Two phenylalanines stand side by side on a loop of the target, a pair of greasy aromatic rings ringed by charged neighbors. The target is a PRC-barrel domain-containing protein from Euzebya, and the binder is an antibody Fv, a heavy and a light variable domain that close around that loop together.

Target sequence: MSAITERTDIARIIQTRPEQLKDFTVKAIDGEAGHVSGHQDEVDDRHLVVHAGGRFFGKDLVIEVDAIDRVDPENQEIHVDRIVDWVKSSPRLGA

Starting antibody, heavy and light variable chains: VH: EVQLQQSGAELVKPGASVKLSCTASGFNFTSGDIHWVKQRPEQGLEWIGRIDPSNGATKYDPKFQGKATITADTSSNSAYLQLSSLTSEDTAVYYCSRFDTRTAKAYWGQGTLVTVSA VL: DIQMTQSPSSLSASLGGKVTITCKASQDVDLDVAWYQHKPGKGPRLLIHYTDELQPGIPSRFSGSGSGRDYSFSISNLEPEDIATYYCLQDHDLVTFGGGTKLEIK

Here is the predicted structure of the unmutated complex.
């Protein structure tokens, strides 16, 4: 399956089947920032929940879908056009 | 109130199997992983593995592959740890744990003592 | 797997004082370090996760810091309830634990 780069296609997959993205690697322009969280039901379709840190005691952060520039299902990756620090400084889920 | 309630102490013979339980209450059982941890008195703590109750997916420390089997039953809100081919090295207290990423709060069961004795 | 070398193995300190415990990972764990307390007859109690994030209800006299392979945990203004064994762990790749530090207050 080829990468999804069109804004409306990215928004559609997050709106309709966000569970398909669970555990995808979130890649920033300067490295890996985390993984897509399983808590997508706690946000609207304009946001993505990113789990930063380790699998056991990491934290869930909320980013805007507008930051996503590519979804790569073949490699299970979501690419954001932001740096790692931007992702890791995003609001905690429920904050 | 969120709680993890573990099954009672076990006294078992070498070579046998045992199945420990961890019953969750006060939260959505399928919304996060359940982890199992082993504590031996003189050896410190060891992570055994985890299960995602939403889909049954597991991950194990390689030292416990073939020794431990982790399962979950969503109808009873319970996770299970089965230990096979027991030896004296399996004598330990076993804990289940969950981390709630929304509240940043960790929950631990009270522990289950397994004693393997001939 | 990633080893966590915790030191010291035991400590004795005075009420009102400060202690610091360290853990060194065998490789970079990218801040994926937590600290927990264990008392006999009780389950482990998480104090800090993600290097320096306090758990809800844990007093600010507990703190954590570090980066890369080198991490520290401190308790200031020691109180009698702090008598316990303290452990680090990493959850960057699988989960591995430090050997523990037994704290006594004299």
């Amino acid at each position: 399956m080829s990468a999804i780069t069109e804004r409306t296609d990215i928004a559609r997959i997050i709106q309709t089947r966000p569970e398909q993205l669970k555990d995808f690697t979130v890649k920033a322009i300067d490295g890996e920032a985390g993984h897509v969280s399983g808590h997508q039901d706690e946000v609207d379709d304009r946001h993505l929940v990113v789990h930063a840190g380790g699998r056991f005691f990491g934290k869930d952060l909320v980013i805007e879908v507008d930051a996503i520039d590519r979804v790569d299902p073949e490699n299970q990756e979501i690419h954001v056009d932001r740096i790692v620090d931007w992702v890791k400084s995003s609001p905690r889920l429920g904050a | 109130e969120v709680q993890l309630q573990q099954s009672g102490a076990e006294l078992v013979k070498p070579g046998a199997s045992v199945k420990l339980s961890c019953t969750a209450s006060g939260f959505n059982f399928t919304s996060g992983d359940i982890h199992w941890v082993k504590q031996r008195p003189e050896q410190g703590l060891e992570w055994i593995g985890r299960i995602d109750p939403s889909n049954g997916a597991t991950k194990y420390d390689p030292k416990f592959q073939g020794k431990a089997t982790i399962t979950a039953d969503t109808s009873s809100n319970s996770a299970y740890l089965q230990l096979s081919s027991l030896t004296s090295e399996d004598t330990a207290v076993y804990y289940c744990s969950r981390f709630d990423t929304r509240t940043a709060k960790a929950y631990w069961g009270q522990g289950t003592l397994v004693t393997v004795s001939a | 797997d990633i080893q966590m070398t915790q030191s010291p193995s035991s400590l004795s300190a005075s009420l009102g004082g400060k202690v610091t415990i360290t853990c060194k990972a065998s490789q970079d764990v990218d801040l994926d370090v937590a600290w927990y307390q264990h008392k006999p007859g009780k389950g482990p109690r998480l104090l800090i996760h993600y290097t320096d994030e306090l758990q809800p209800g844990i007093p600010s006299r507990f703190s954590g810091s570090g980066s890369g392979r080198d991490y520290s945990f401190s308790i200031s203004n020691l109180e009698p309830e702090d008598i316990a064994t303290y452990y680090c762990l990493q959850d960057h790749d699988l989960v591995t634990f430090g050997g523990g530090t037994k704290l006594e207050i004299k």

Residues are numbered sequentially along each chain. The aromatic pair is F56 and F57. Next to it sits the basic R55, with K22, K59, K88 and R92 also within reach, while D23, E42 and D60 supply negative charge. Every structure and every outcome described here is calculated by a model; none has been measured. Each round alters the current lead, and the altered version replaces it only if it is predicted to bind better.

Round one makes the substitutions T101H + R102P in the third heavy-chain loop, CDR-H3. In the starting design, heavy-chain T101 hydrogen-bonds to target D60, and R102 forms a salt bridge with target E42. The binder with T101H + R102P is predicted to bind the target more avidly than the starting design, so it becomes the current lead. H101 now rests against H39 and D60, and P102 against H39, E42 and L93. Broader surface contact may repay the lost salt bridge, though the pair can't be separated here.

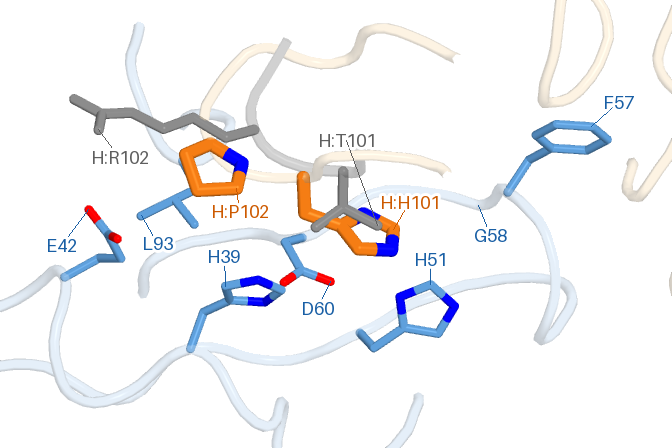
Heavy-chain T101H + R102P near target H39, E42, D60 and L93, with the old side chains gray, the new ones orange and the target's residues blue. The close-ups each come from a single predicted structure, whose polar contacts are dashed; the text goes by what most predictions agree on, which may be fewer bonds.

Round two stays in CDR-H3 with F99K + H101E. Heavy-chain F99 lies against target F57, and H101 against H39 and D60. F99K + H101E, applied to this binder, is predicted to yield a far looser binder of the target, and the current lead stands. K99 hydrogen-bonds to the backbone of G58, while E101 brings a negative charge close to D60. Losing an aromatic partner for F57 and adding that repulsion could both contribute.

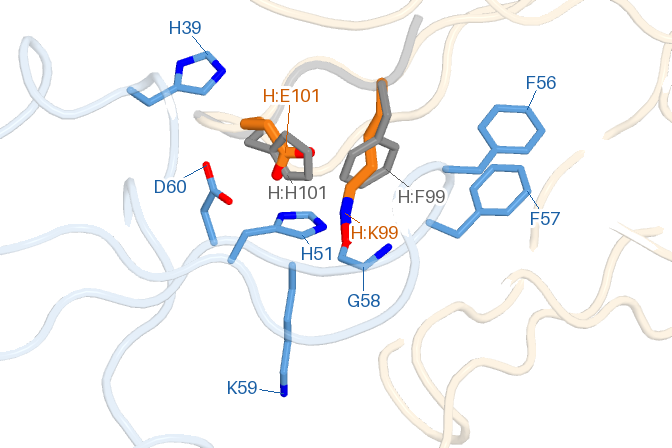
Heavy-chain F99K + H101E near target H39, F57, G58 and D60.

Round three tries H101W alone, replacing the heavy-chain histidine beside target H39 and D60 with the largest aromatic residue. Introducing H101W into the binder is predicted to lower its affinity for the target greatly, so H101 stays. The model finds no settled position for the tryptophan, which suggests that its bulk doesn't fit here.

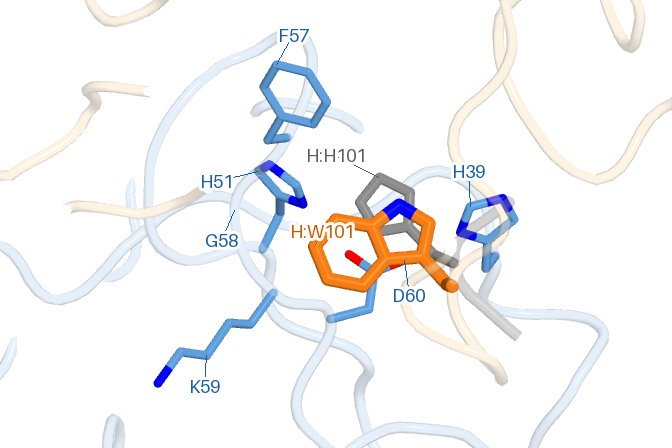
Heavy-chain H101W near target H39, H51, F57 and D60.

Round four puts threonine back at the same place, H101T, while keeping P102. The histidine it replaces touches target H39 and D60. The binder with H101T should, by prediction, bind the target less avidly than the current lead, which is kept. T101 hydrogen-bonds to both H39 and D60, so polar contacts are not what is missing; the smaller side chain probably offers less surface. This also isolates part of round one: with P102 present, histidine is favored over threonine.

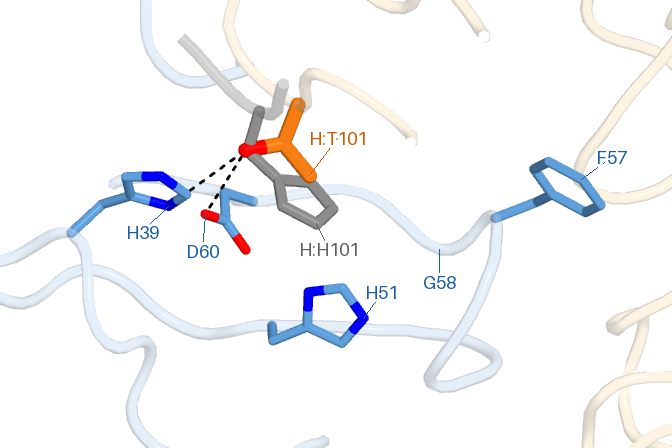
Heavy-chain H101T near target H39, H51 and D60.

Round five pairs heavy-chain S54D, in CDR-H2, with light-chain L89E, in CDR-L3. S54 hydrogen-bonds to target K22, and L89 lies against F57. S54D + L89E, applied to this binder, is predicted to yield a far looser binder of the target, and the lead is unchanged. D54 hardly reaches K22, and E89 still touches F57, but heavy-chain D33 and D52 lose their salt bridges with R55. A charged side chain against an aromatic ring is a likely cost, though two changes are in play.

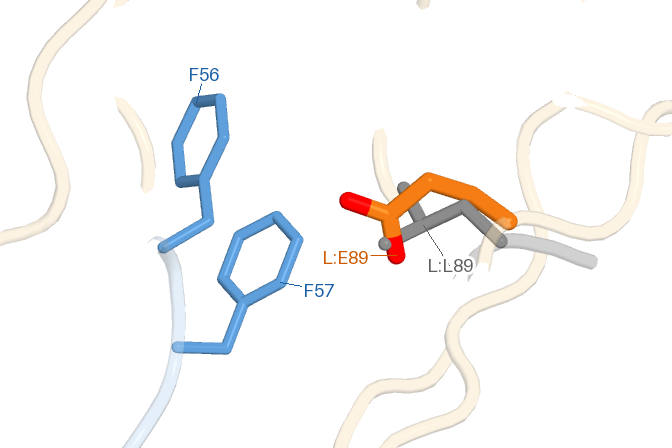
Light-chain L89E near target F56 and F57.

Round six combines heavy-chain D33A, in CDR-H1, with light-chain Y50E, in CDR-L2. D33 forms a salt bridge with target R55, while Y50 covers G53 and K59. Introducing D33A + Y50E into the binder is predicted to lower its affinity for the target greatly; neither change is carried forward. A33 makes no steady contact, and E50 hydrogen-bonds to the backbone of G54. The lost charge pairing with R55 is a plausible cause, but the share owed to Y50E is unknown.

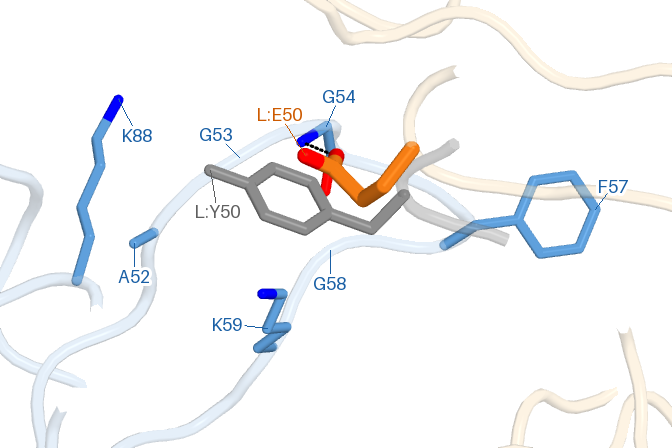
Light-chain Y50E near target G53, G54 and K59.

Round seven makes S31I + H35N, both in CDR-H1. Heavy-chain S31 only grazes target G38 and H39, whereas H35 sits against F56. The binder with S31I + H35N is predicted to bind the target more avidly than the current lead, and takes its place. I31 now lies firmly against G38 and H39, and N35 keeps the contact with F56. The larger, greasier side chain at 31 may help, but the two substitutions were never tested apart.

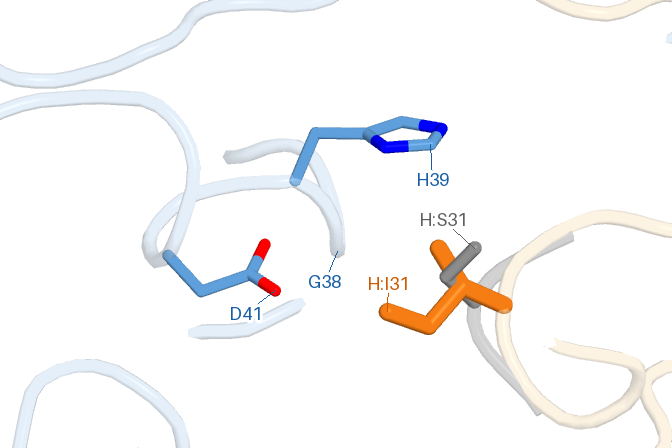
Heavy-chain S31I near target G38, H39 and D41.

Round eight swaps light-chain D91, in CDR-L3, for methionine. The aspartate's side chain hydrogen-bonds to the backbone of target F56 and F57, and the residue also touches G54. D91M, applied to this binder, is predicted to yield a far looser binder of the target, so D91 remains. The model cannot place M91 with confidence. Methionine's side chain is nonpolar and cannot replace those hydrogen bonds, which probably explains the loss.

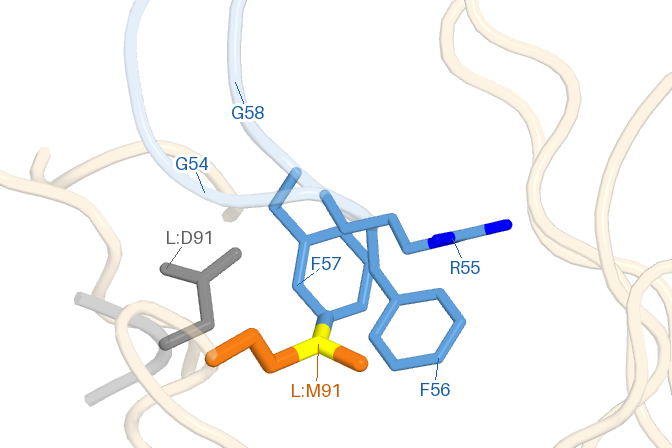
Light-chain D91M near target G54, F56 and F57.

Round nine joins heavy-chain D52E, in CDR-H2, to light-chain Y50L. D52 forms salt bridges with target K22 and R55 while sitting near the like-charged D23; Y50 covers G53 and K59. Introducing D52E + Y50L into the binder is predicted to lower its affinity for the target, and the lead stays as it was. E52 keeps both salt bridges, and L50 touches G58 and K59. Those contacts look respectable and don't clearly explain the result.

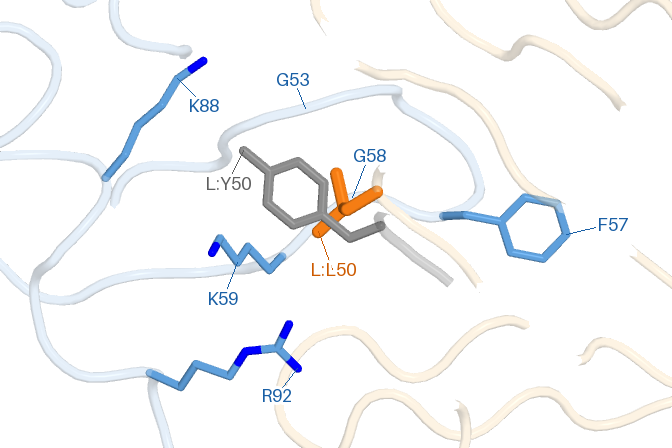
Light-chain Y50L near target G53, G58 and K59.

Round ten returns to CDR-H3 with H101S. In the current lead, heavy-chain H101 touches target H39 and D60 and hydrogen-bonds to the backbone of F57. The binder with H101S is expected to bind the target less avidly than the current lead, so histidine stays. S101 keeps only the contact with D60. As with threonine, a small side chain seems to leave too much uncovered.

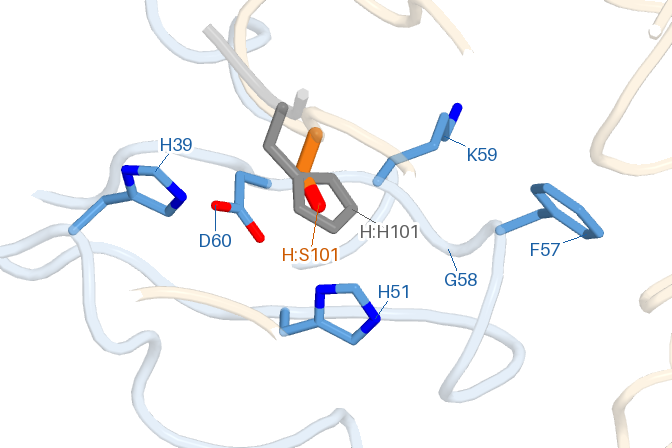
Heavy-chain H101S near target H39, F57 and D60.

Round eleven moves along CDR-H3 to A104S. Heavy-chain A104 scarcely meets target R92. A104S, applied to this binder, is predicted to yield a binder of the target roughly equivalent to the current lead, and is not adopted. S104 does hydrogen-bond to R92, but one such bond at this spot appears to add little overall.

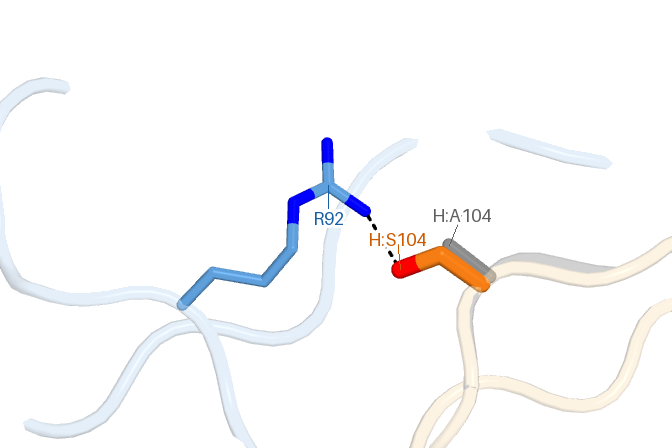
Heavy-chain A104S near target R92.

Round twelve tests the same position with A104W, again starting from an alanine that scarcely meets target R92. Introducing A104W into the binder is predicted to raise its affinity for the target, and this version becomes the current lead. W104 spreads over K59 and R92. A broad aromatic surface against two long, positively charged side chains is a reasonable explanation, and here the substitution stands alone.

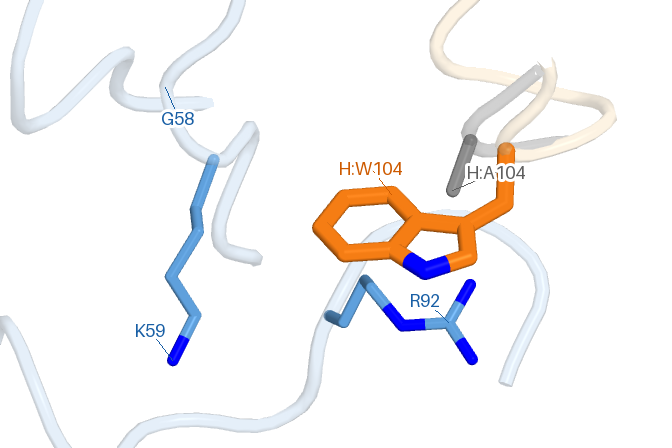
Heavy-chain A104W near target G58, K59 and R92.

Round thirteen changes both of these CDR-H3 positions, H101E + W104D. Heavy-chain H101 now hydrogen-bonds to the backbone of target F57 and D60, and W104 covers K59 and R92. The binder with H101E + W104D should, by prediction, bind the target less avidly than the current lead, which is retained. E101 hydrogen-bonds to H39 and H51 but crowds the like-charged D60; D104 gains a salt bridge with R92 but loses K59. That repulsion and the lost aromatic surface are both candidates.

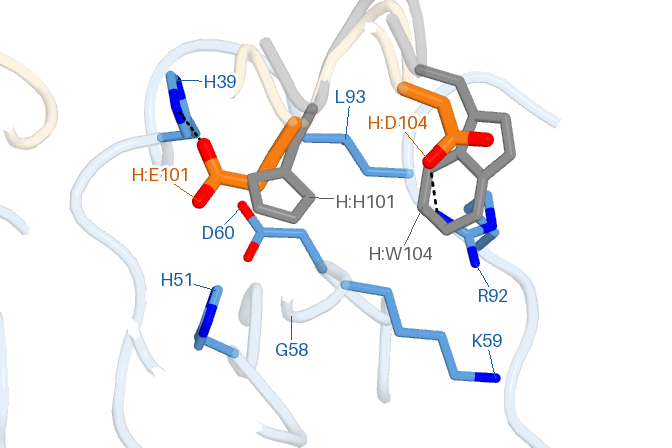
Heavy-chain H101E + W104D near target H39, H51, D60 and R92.

Round fourteen strips two heavy-chain side chains back to glycine: I31G in CDR-H1 and S97G in CDR-H3. I31 covers target G38 and H39, while S97 touches F56. I31G + S97G, applied to this binder, is predicted to yield a looser binder of the target, and the lead holds. G31 makes a backbone hydrogen bond to H39, and G97 hardly meets F56. Lost side-chain contact is the simplest reading, with the blame unassigned.

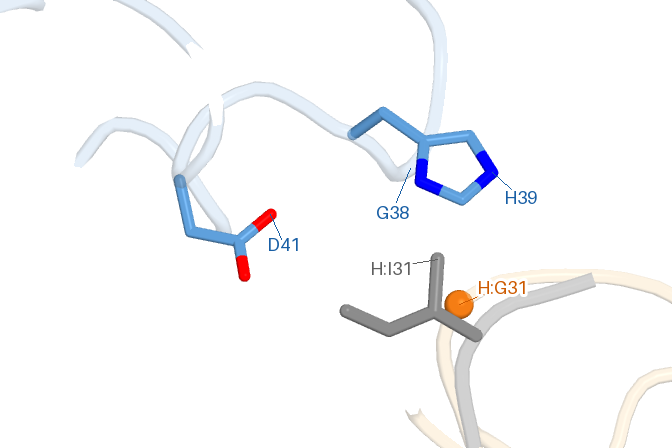
Heavy-chain I31G near target G38 and H39.

Round fifteen pairs heavy-chain D33N with light-chain L89V. D33 holds its salt bridge with target R55, and L89 lies against F57. Introducing D33N + L89V into the binder is predicted to lower its affinity for the target greatly, so both original residues stay. N33 hardly meets R55, while V89 still touches F57. Asparagine carries no charge to pair with R55, a likely factor, though the smaller valine may also matter.

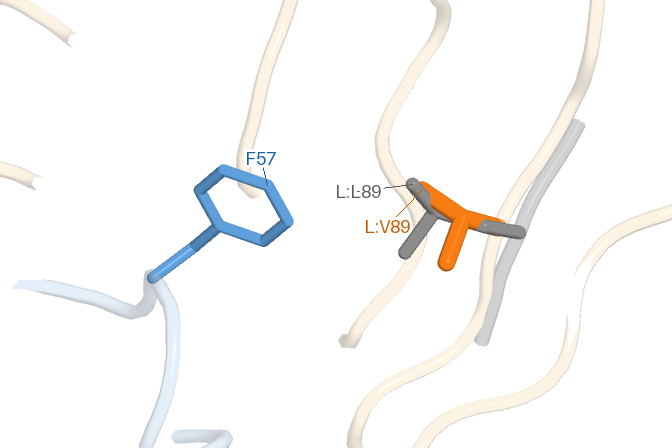
Light-chain L89V near target F57.

Round sixteen tests heavy-chain S54D by itself. In the current lead, S54 only skims target K22. The binder with S54D is predicted to bind the target about as avidly as the current lead, so it is not adopted. D54 does form a salt bridge with K22, but D52 already pairs with that lysine, which may leave little to gain. The result also makes L89E the likelier culprit in round five, although the lead has changed since then.

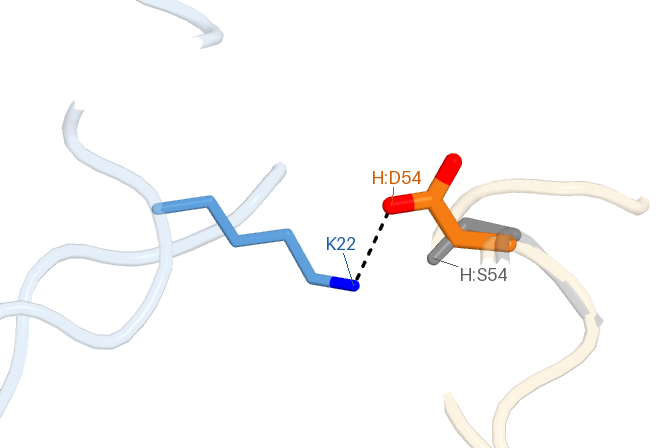
Heavy-chain S54D near target K22.

The best design overall is therefore the lead from round twelve. It carries heavy-chain S31I, H35N, T101H, R102P and A104W, and is predicted to bind far better than the starting antibody.

Final antibody, heavy and light variable chains: VH: EVQLQQSGAELVKPGASVKLSCTASGFNFTIGDINWVKQRPEQGLEWIGRIDPSNGATKYDPKFQGKATITADTSSNSAYLQLSSLTSEDTAVYYCSRFDHPTWKAYWGQGTLVTVSA VL: DIQMTQSPSSLSASLGGKVTITCKASQDVDLDVAWYQHKPGKGPRLLIHYTDELQPGIPSRFSGSGSGRDYSFSISNLEPEDIATYYCLQDHDLVTFGGGTKLEIK

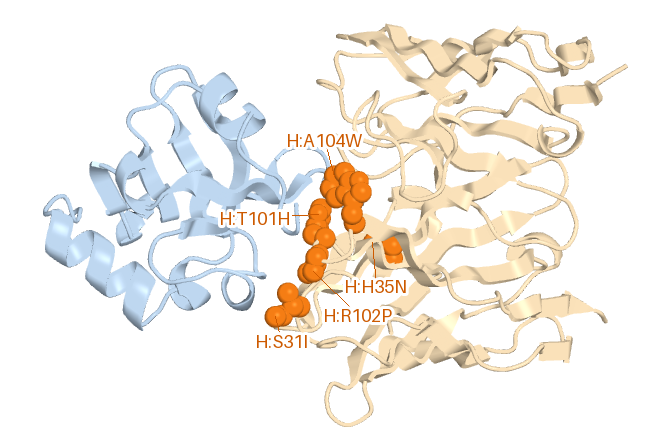
The whole final complex, with the target pale blue, the binder pale orange, and the side chains that differ from the start shown as orange spheres.

What does this target want from a binder? Around R55, the predictions favor a negative charge at heavy-chain position 33: both neutral replacements came with large predicted losses, though each had a partner substitution. Heavy-chain D52 also pairs with R55 and K22, and lengthening it to glutamate, alongside Y50L, brought no gain. Around F56 and F57, the computed interface relies on light-chain D91 for hydrogen bonds to the loop's backbone, and on nonpolar or aromatic side chains such as light-chain L89 and heavy-chain F99 for contact with F57. The evidence for D91 is the cleanest, since it was changed alone.

Heavy-chain position 101 favors histidine. Serine and threonine seem too small, tryptophan too large, and glutamate sits poorly beside D60, though it was tried only in combination. Position 104 rewards a broad aromatic side chain over K59 and R92; a small polar one gains nothing appreciable. Isoleucine at 31, asparagine at 35 and proline at 102 belong to favored combinations, so their separate worth remains open, as does that of light-chain Y50, whose replacements both came in pairs. The predictions advise against placing acids near D60, putting charge against the phenylalanines, or counting on one added polar contact at the rim to improve binding.